Tuning a helical minibinder against a BrnT family toxin

A helical phenylalanine, with a tyrosine and a proline in the loop just beyond it, marks the binding site considered here on a BrnT family toxin from Cyanophyceae. The site also takes in the toxin's leucine-rich N-terminal helix.

Target sequence: MATVLLDGILRGLLALKLMEFEWDIEKDKINQKKHQISFEEAAEIFRYPTYEVTDDRVDYGETRYIAIGNNNQMITITVVYTEREGKIRLISARRANKQEVKLYYDYCT

Starting binder sequence: HPMTLAEQYHQEREMRIVLAERLIRVLEASGDQSPSAQKLLAWGKSERAEGEEINRQPEERAAALQ

The two are predicted to dock like this:
């Protein structure tokens, strides 16, 4: 009885999405110098639901997304990323401007 | 737009909480005190706590930092 129930629960949990990140180390260094934000810090925003739109400024075979969210210190960050082989690949990150902060908080409320 | 990996993860959040609660209940009722069961129990409690945290409002999160 308990073993069958446990197996069903574990199978259900294994079916749920896992969130994995990757990035180029040299781009991370450039981003830290330019924006004072590391990609490790930027990844924190994805712990909670983010406000997301497609980044259609770029005309390529690769789709980019813009995500707005808060890091662990409640600083609002705007992240550009793409999806590769089931992973979130971080491209750039900066502090959100005033309009982006409002967009994010309106989305959350 | 198409659902992103991040959106898919968060869409499944309610199910994650439900499954974590079931896992905890089953393990506690079993009385299994083995190291493997304790690891699964700790994992289940961590998942439940994460689900509760994800539902917190930004204002509550900001207040907790103080």
């Amino acid at each position: 009885m308990a073993t069958v129930l446990l197996d069903g629960i574990l199978r259900g949990l294994l079916a749920l999405k896992l969130m994995e990140f990757e990035w180029d180390i040299e781009k991370d260094k450039i981003n830290q110098k330019k924006h004072q934000i590391s990609f490790e810090e930027a990844a924190e925003i994805f712990r909670y639901p983010t406000y997301e739109v497609t980044d259609d400024r770029v005309d390529y075979g690769e789709t980019r997304y813009i995500a707005i969210g808060n890091n662990n210190q409640m600083i609002t960050i705007t992240v550009v990323y793409t999806e590769r082989e089931g992973k979130i690949r971080l491209i750039s990150a900066r502090r959100a401007n005033k309009q982006e902060v409002k967009l994010y908080y309106d989305y959350c409320t | 737009h198409p659902m992103t990996l991040a959106e898919q993860y968060h869409q499944e959040r309610e199910m994650r909480i439900v499954l974590a609660e079931r896992l905890i209940r089953v393990l506690e009722a079993s009385g299994d005190q083995s190291p493997s069961a304790q690891k699964l129990l700790a994992w289940g409690k961590s998942e439940r706590a994460e689900g509760e945290e994800i539902n917190r409002q930004p204002e509550e999160r900001a207040a907790a930092l103080q």

The binder has 66 residues and two helices. Its first helix begins beside target Phe46 and runs on to the target's N-terminal helix, while the far end of its second helix lies near target Tyr48. All structures and outcomes are computed rather than measured, with changes in binding reflecting how a prediction rates each variant's interface. Each design mutates the running best, initially the starting binder, and its mutations are carried forward only if it ranks better.

Design 1. The combination p.Leu19Ile/p.Leu27Ser/p.Arg61Leu ranks worse. The binder shifts: residue 19 trades target Gly12 and Leu13 for Leu14, the small, polar Ser27 loses target Leu6, and residue 61 leaves target Tyr48 for Tyr104 and Tyr105. Poorer packing along the target's N-terminal helix is a plausible cause, but the mutations cannot be judged separately.

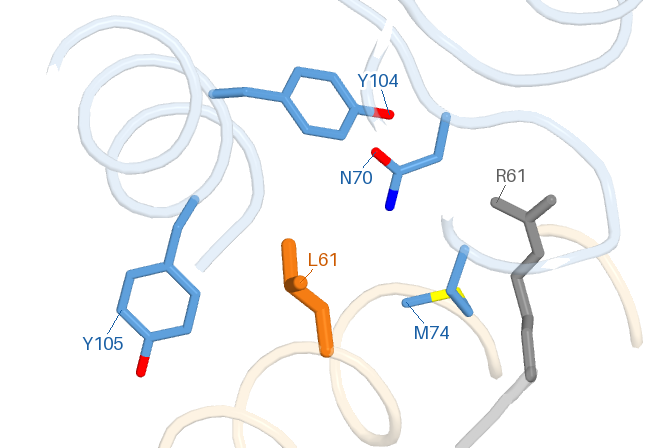
Mutation p.Arg61Leu, with the old binder laid onto the new pose, the old side chain gray, the new one orange, and target Asn70, Met74, Tyr104 and Tyr105 blue. Dashes in these pictures mark polar contacts in a single prediction; the text follows the consensus of the predictions, so the two can differ.

Design 2. With p.Ala6Ile, predicted binding is essentially unchanged. The larger side chain, early in the first helix, keeps target Phe46 and also reaches Met19, Glu52 and Ile88. Binder Thr4 meanwhile stops resting against target Glu52, which may offset the gain.

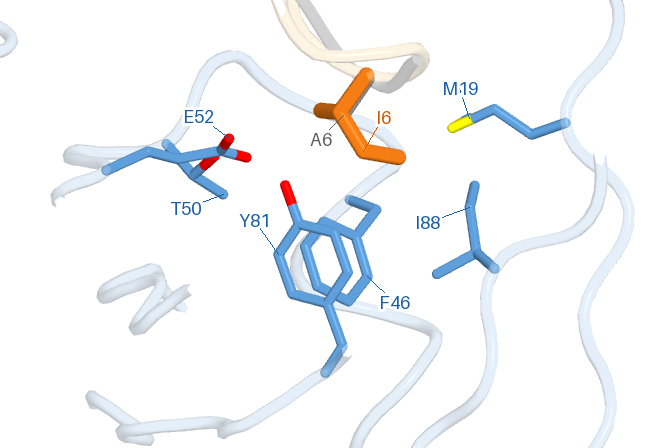
Mutation p.Ala6Ile among target Met19, Phe46, Glu52 and Ile88.

Design 3. Mutation p.Glu7Gly ranks about level with the running best. It removes a negative charge from beside target Glu52, and glycine makes no lasting contact. Either the repulsion matters little, or glycine's poor helix propensity cancels the relief.

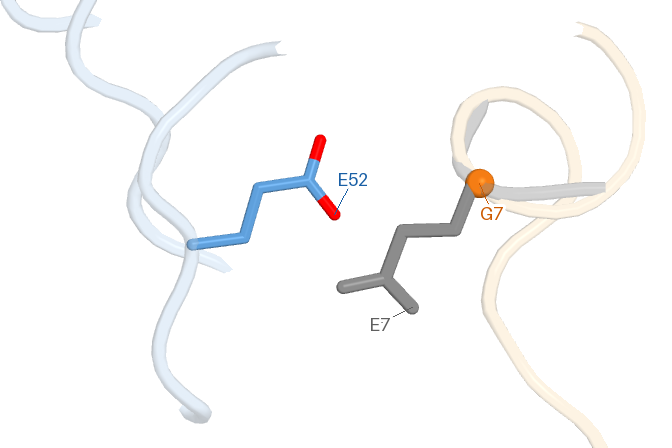
Mutation p.Glu7Gly beside target Glu52.

Design 4. The set p.Glu12Gln/p.Arg13His/p.Leu65Phe is predicted to destabilize the complex severely. In the running best, binder Glu12 touches target Leu16 and hydrogen-bonds to the Lys17 backbone, Arg13 meets target Pro49, and Leu65 meets target Gln73 and Met74. The variant cannot be placed reliably, so the damaging mutation is unidentified.

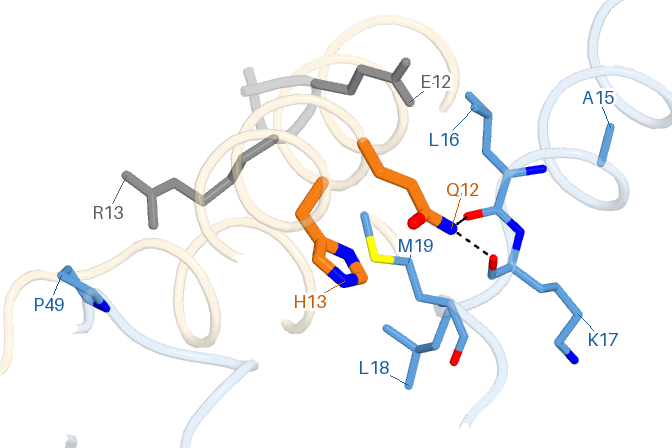
Mutations p.Glu12Gln/p.Arg13His with target Leu16, Lys17, Leu18 and Pro49.

Design 5. Mutation p.His1Lys leaves predicted binding about the same. The binder's first residue gives up a hydrogen bond to the backbone of target Glu52, and lysine finds no regular partner. A bond at a presumably mobile chain end seems to be worth little.

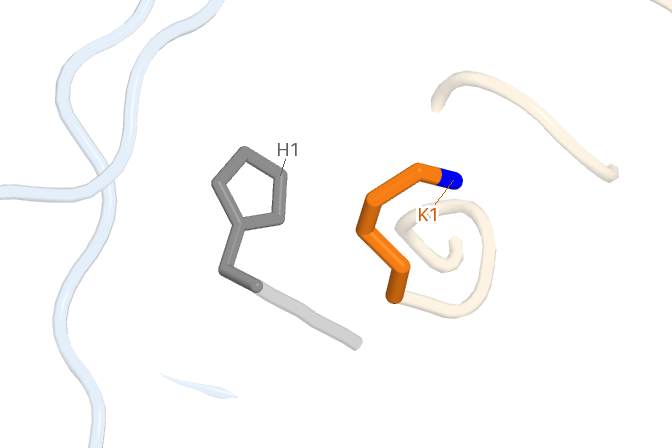
Mutation p.His1Lys, with the old binder laid onto the new pose and no target residue near enough to draw.

Design 6. Predicted binding is improved by p.Ala6Ser/p.Pro58Tyr, which becomes the running best. Binder Ser6 stays against target Phe46 and adds hydrogen bonds to target Thr50 and the Tyr48 backbone. In the second helix, residue 58 moves from target Tyr105 and Cys108 to Tyr48 and Pro49. The pose shifts, bringing binder Leu5 against target Phe46 and Tyr81, with a backbone hydrogen bond to Glu52. The small hydroxyl and the aromatic ring both appear to suit this arrangement, though neither is tested alone.

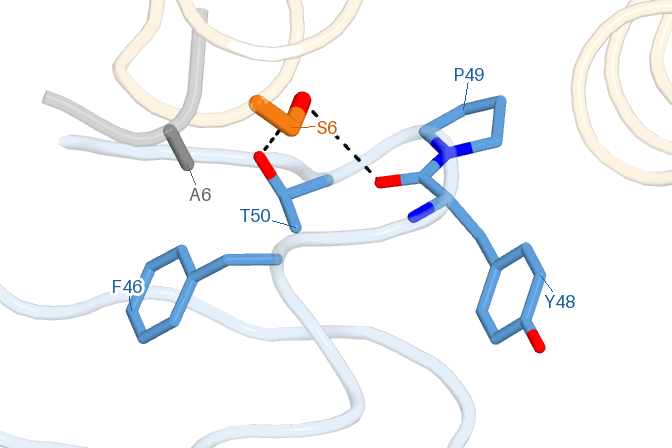
Mutation p.Ala6Ser with target Phe46, Tyr48, Pro49 and Thr50, the old binder laid onto the new pose.

Design 7. Mutation p.Ala37Phe makes no appreciable difference to the ranking. This second-helix position grazes target Met1 as alanine and target Leu6 as phenylalanine, so the ring probably buries too little surface to matter.

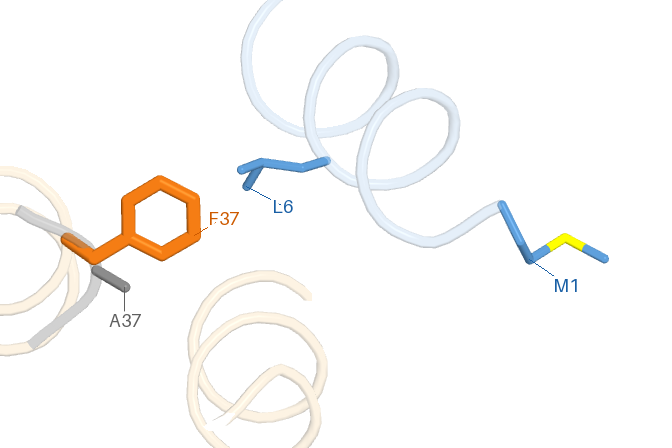
Mutation p.Ala37Phe near target Met1 and Leu6.

Design 8. With p.Leu19Lys, predicted binding is sharply reduced. Binder Leu19, in the first helix, nestles against target Gly12, Leu13 and Leu16, where the glycine leaves room between nonpolar side chains. The variant has no dependable pose, probably because burying a charge there is costly.

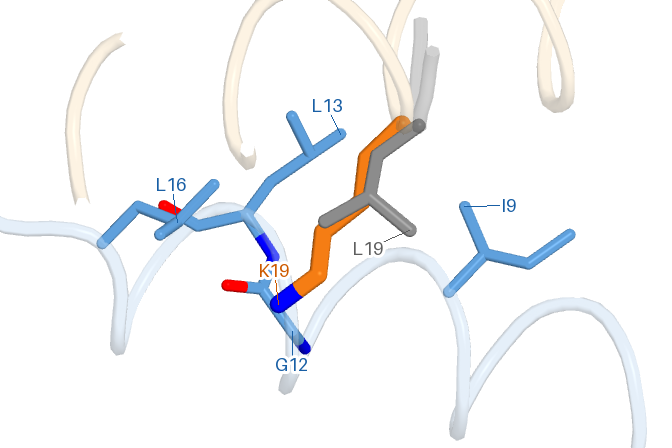
Mutation p.Leu19Lys laid onto the earlier pose, with target Ile9, Gly12, Leu13 and Leu16.

Design 9. Mutation p.Glu12Thr is predicted to stabilize the complex greatly and is carried forward. In the current pose, binder Glu12 only brushes target Leu16 and Lys17, whereas Thr12 sits against target Leu16 and Leu18. A short, uncharged side chain with a methyl group likely suits these leucines better than a carboxylate does.

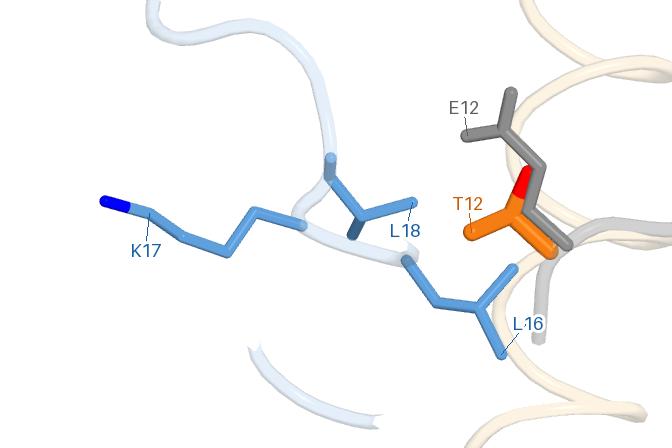
Mutation p.Glu12Thr with target Leu16, Lys17 and Leu18.

Design 10. Predicted binding holds steady with p.Tyr9Phe/p.Arg22Leu/p.Pro35Ala. Binder residue 9 keeps target Leu18, Phe21 and Phe46 but loses Met19, including a hydrogen bond to its backbone. Residue 22 touches target Ile9 either way, and residue 35 stays off the interface. The ring at position 9 seems more important than its hydroxyl.

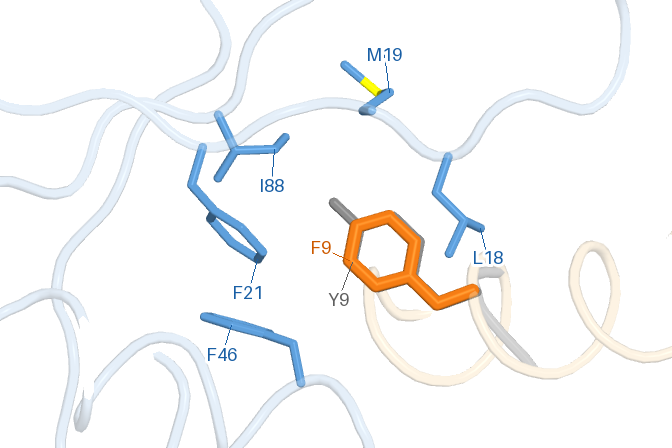
Mutation p.Tyr9Phe among target Leu18, Met19, Phe21 and Phe46.

Design 11. Mutation p.Arg16Lys ranks worse. Binder Arg16 lies along target Leu13 and Leu16 and hydrogen-bonds to the Leu13 backbone, while lysine retains only Leu16. Since the charge is conserved, the loss points to arginine's reach and hydrogen-bonding geometry.

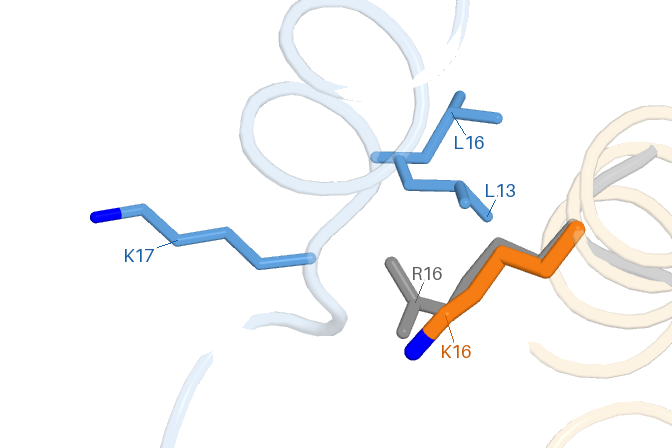
Mutation p.Arg16Lys with target Leu13, Leu16 and Lys17.

Design 12. The combination p.Arg16Lys/p.Leu19Ile/p.Leu23Trp ranks far worse. Binder Lys16 again lacks the backbone hydrogen bond, Ile19 loses target Gly12 and Leu16, and the bulky Trp23 leaves target Leu10 while reaching Met1 and Leu6. The binder shifts, and its Leu5 comes away from target Phe46. The drop exceeds that for p.Arg16Lys alone, suggesting that at least one leucine replacement adds harm.

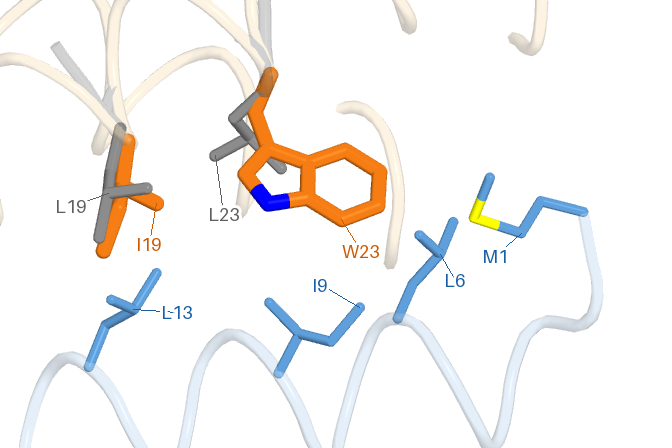
Mutations p.Leu19Ile/p.Leu23Trp with target Met1, Leu6, Ile9 and Leu13, the old binder laid onto the new pose.

Design 13. With p.Tyr9Phe/p.His10Tyr/p.Gln57Glu, predicted binding is improved, giving a new running best. Binder Phe9 exchanges target Met19 for Ile88 within the same hydrophobic cluster. Residue 10 has no persistent target contact before or after, and residue 57 remains against target Tyr48. Because p.Tyr9Phe also appears in the neutral design 10, the contacts do not settle where the gain comes from.

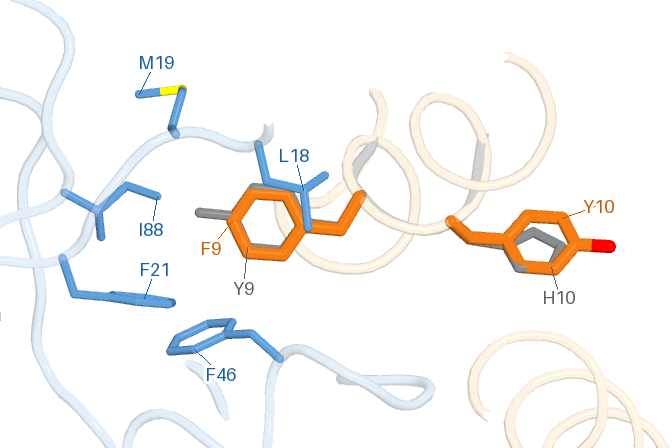
Mutations p.Tyr9Phe/p.His10Tyr with target Leu18, Met19, Phe21, Phe46 and Ile88.

Design 14. The pair p.Glu7Thr/p.Arg13Trp greatly reduces predicted binding. Binder Glu7 only skims target Thr109, but Arg13 leans on target Leu18 and hydrogen-bonds to the Arg47 backbone. Replacing the arginine is therefore the likelier cause, although the variant yields no trustworthy pose to inspect.

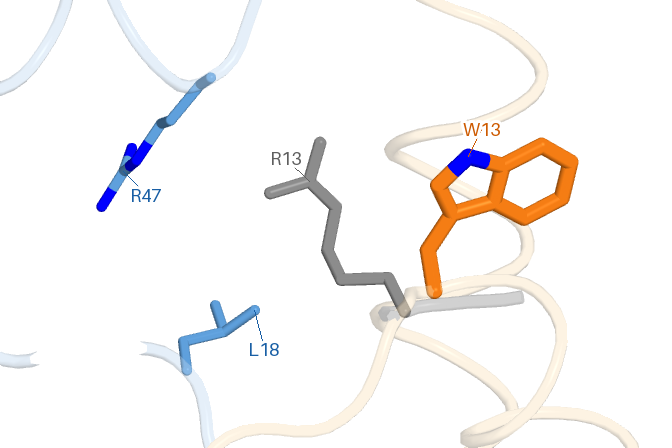
Mutation p.Arg13Trp laid onto the earlier pose, with target Leu18 and Arg47.

Design 15. Mutation p.Leu65Trp is predicted to destabilize the complex. Near the binder's C-terminus, tryptophan keeps leucine's contacts with target Pro49, Tyr104, Tyr105 and Cys108, and adds packing and a backbone-to-backbone hydrogen bond with target Thr109. These additions do not explain the decline, though the large ring may fit awkwardly.

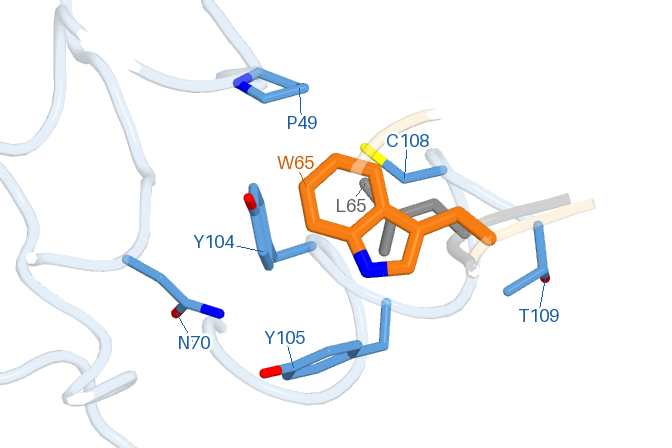
Mutation p.Leu65Trp among target Pro49, Tyr104, Tyr105, Cys108 and Thr109.

Design 16. Predicted binding falls steeply with p.Leu5Lys/p.Glu7Ser, and the binder's placement becomes uncertain. Binder Leu5 sits among target Phe46, Tyr81 and Ile88, whereas Glu7 is peripheral. A charge in that hydrophobic pocket is the probable cause, but the mutation at position 7 may contribute.

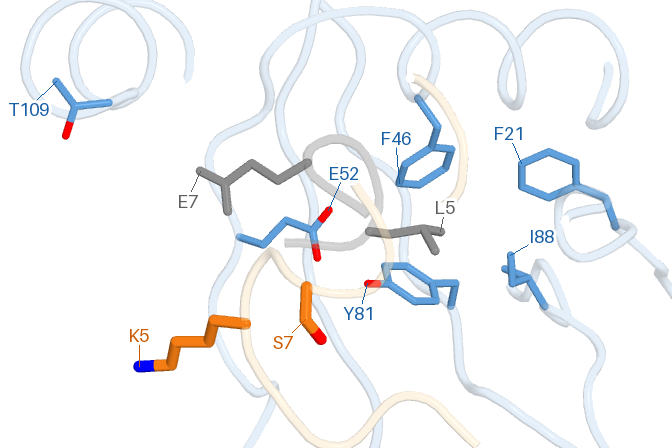
Mutations p.Leu5Lys/p.Glu7Ser laid onto the earlier pose, with target Phe46, Glu52, Tyr81, Ile88 and Thr109.

Design 17. The pair p.Arg22Leu/p.Glu57Gln ranks about the same, so the running best stands. Binder residue 22 still touches target Ile9, and residue 57 still touches target Tyr48. Neither contact appears to need a charge, which argues against Glu57 as the main source of the gain in design 13.

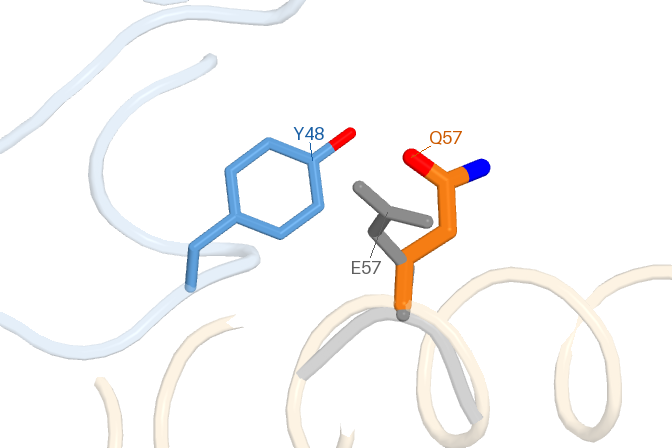
Mutation p.Glu57Gln beside target Tyr48.

Design 18. With p.Glu7Gln/p.Arg61Tyr, predicted binding is much reduced. Binder Tyr61 preserves contact with target Tyr48, Pro49 and Met74, but hydrogen-bonds to target Asn70 in place of the Asn71 and Asn72 backbones. Elsewhere, binder Arg13 loses its bond to target Arg47, and Glu57 leaves target Tyr48. Residue 7 gives up only a glancing contact, so the loss of Arg61 is the more likely cause.

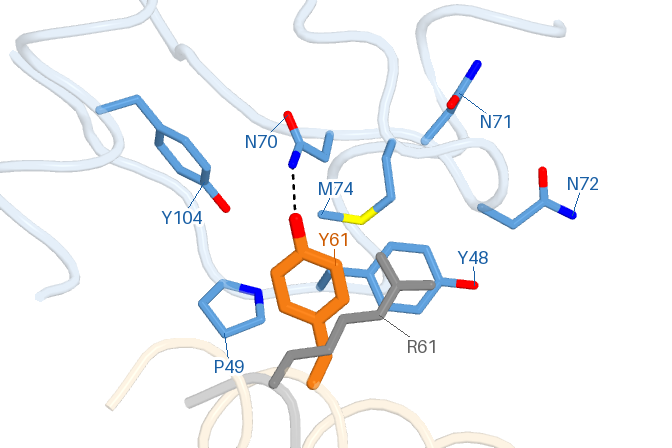
Mutation p.Arg61Tyr with target Tyr48, Pro49, Asn70, Asn71, Asn72 and Met74.

The best overall is design 13, which ranks far better than the start and has a confidently predicted interface. It carries p.Ala6Ser/p.Tyr9Phe/p.His10Tyr/p.Glu12Thr/p.Gln57Glu/p.Pro58Tyr.

Final binder sequence: HPMTLSEQFYQTREMRIVLAERLIRVLEASGDQSPSAQKLLAWGKSERAEGEEINREYEERAAALQ

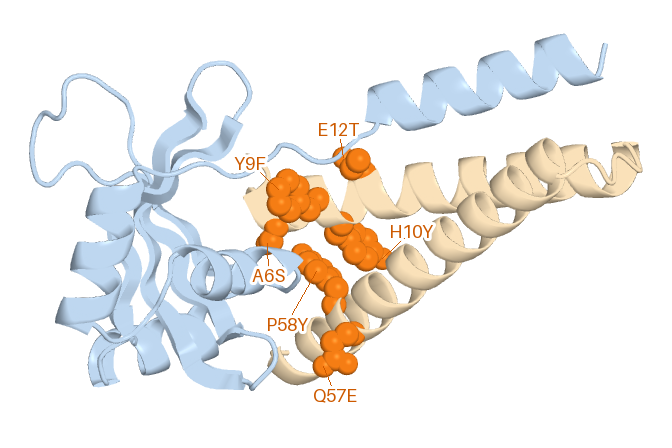
The final complex, with the target pale blue, the binder pale orange, and side chains that differ from the start as orange spheres.

Against this target, the predictions favor a largely nonpolar face on the binder's first helix. Binder Leu5 and an aromatic residue 9 fill the cluster around target Phe46, while binder Leu19 and Leu23 lie along the target's N-terminal helix. Between these patches, a small, uncharged threonine at position 12, set against target Leu16 and Leu18, gives the only gain traced to a single mutation. Around target Tyr48 and Pro49, the favored binder residues are a hydrogen-bonding Ser6 together with an aromatic Tyr58, and leucine rather than tryptophan at position 65.

The predictions also favor arginines that reach the target's backbone, most clearly at binder position 16 and probably at 13 and 61. Positions 1, 22, 35, 37 and 57 appear to tolerate the substitutions tried. The changes to avoid are a charge at position 19 and probably at 5, replacement of the backbone-binding arginines, and bulk added on the assumption that more contact must improve predicted binding.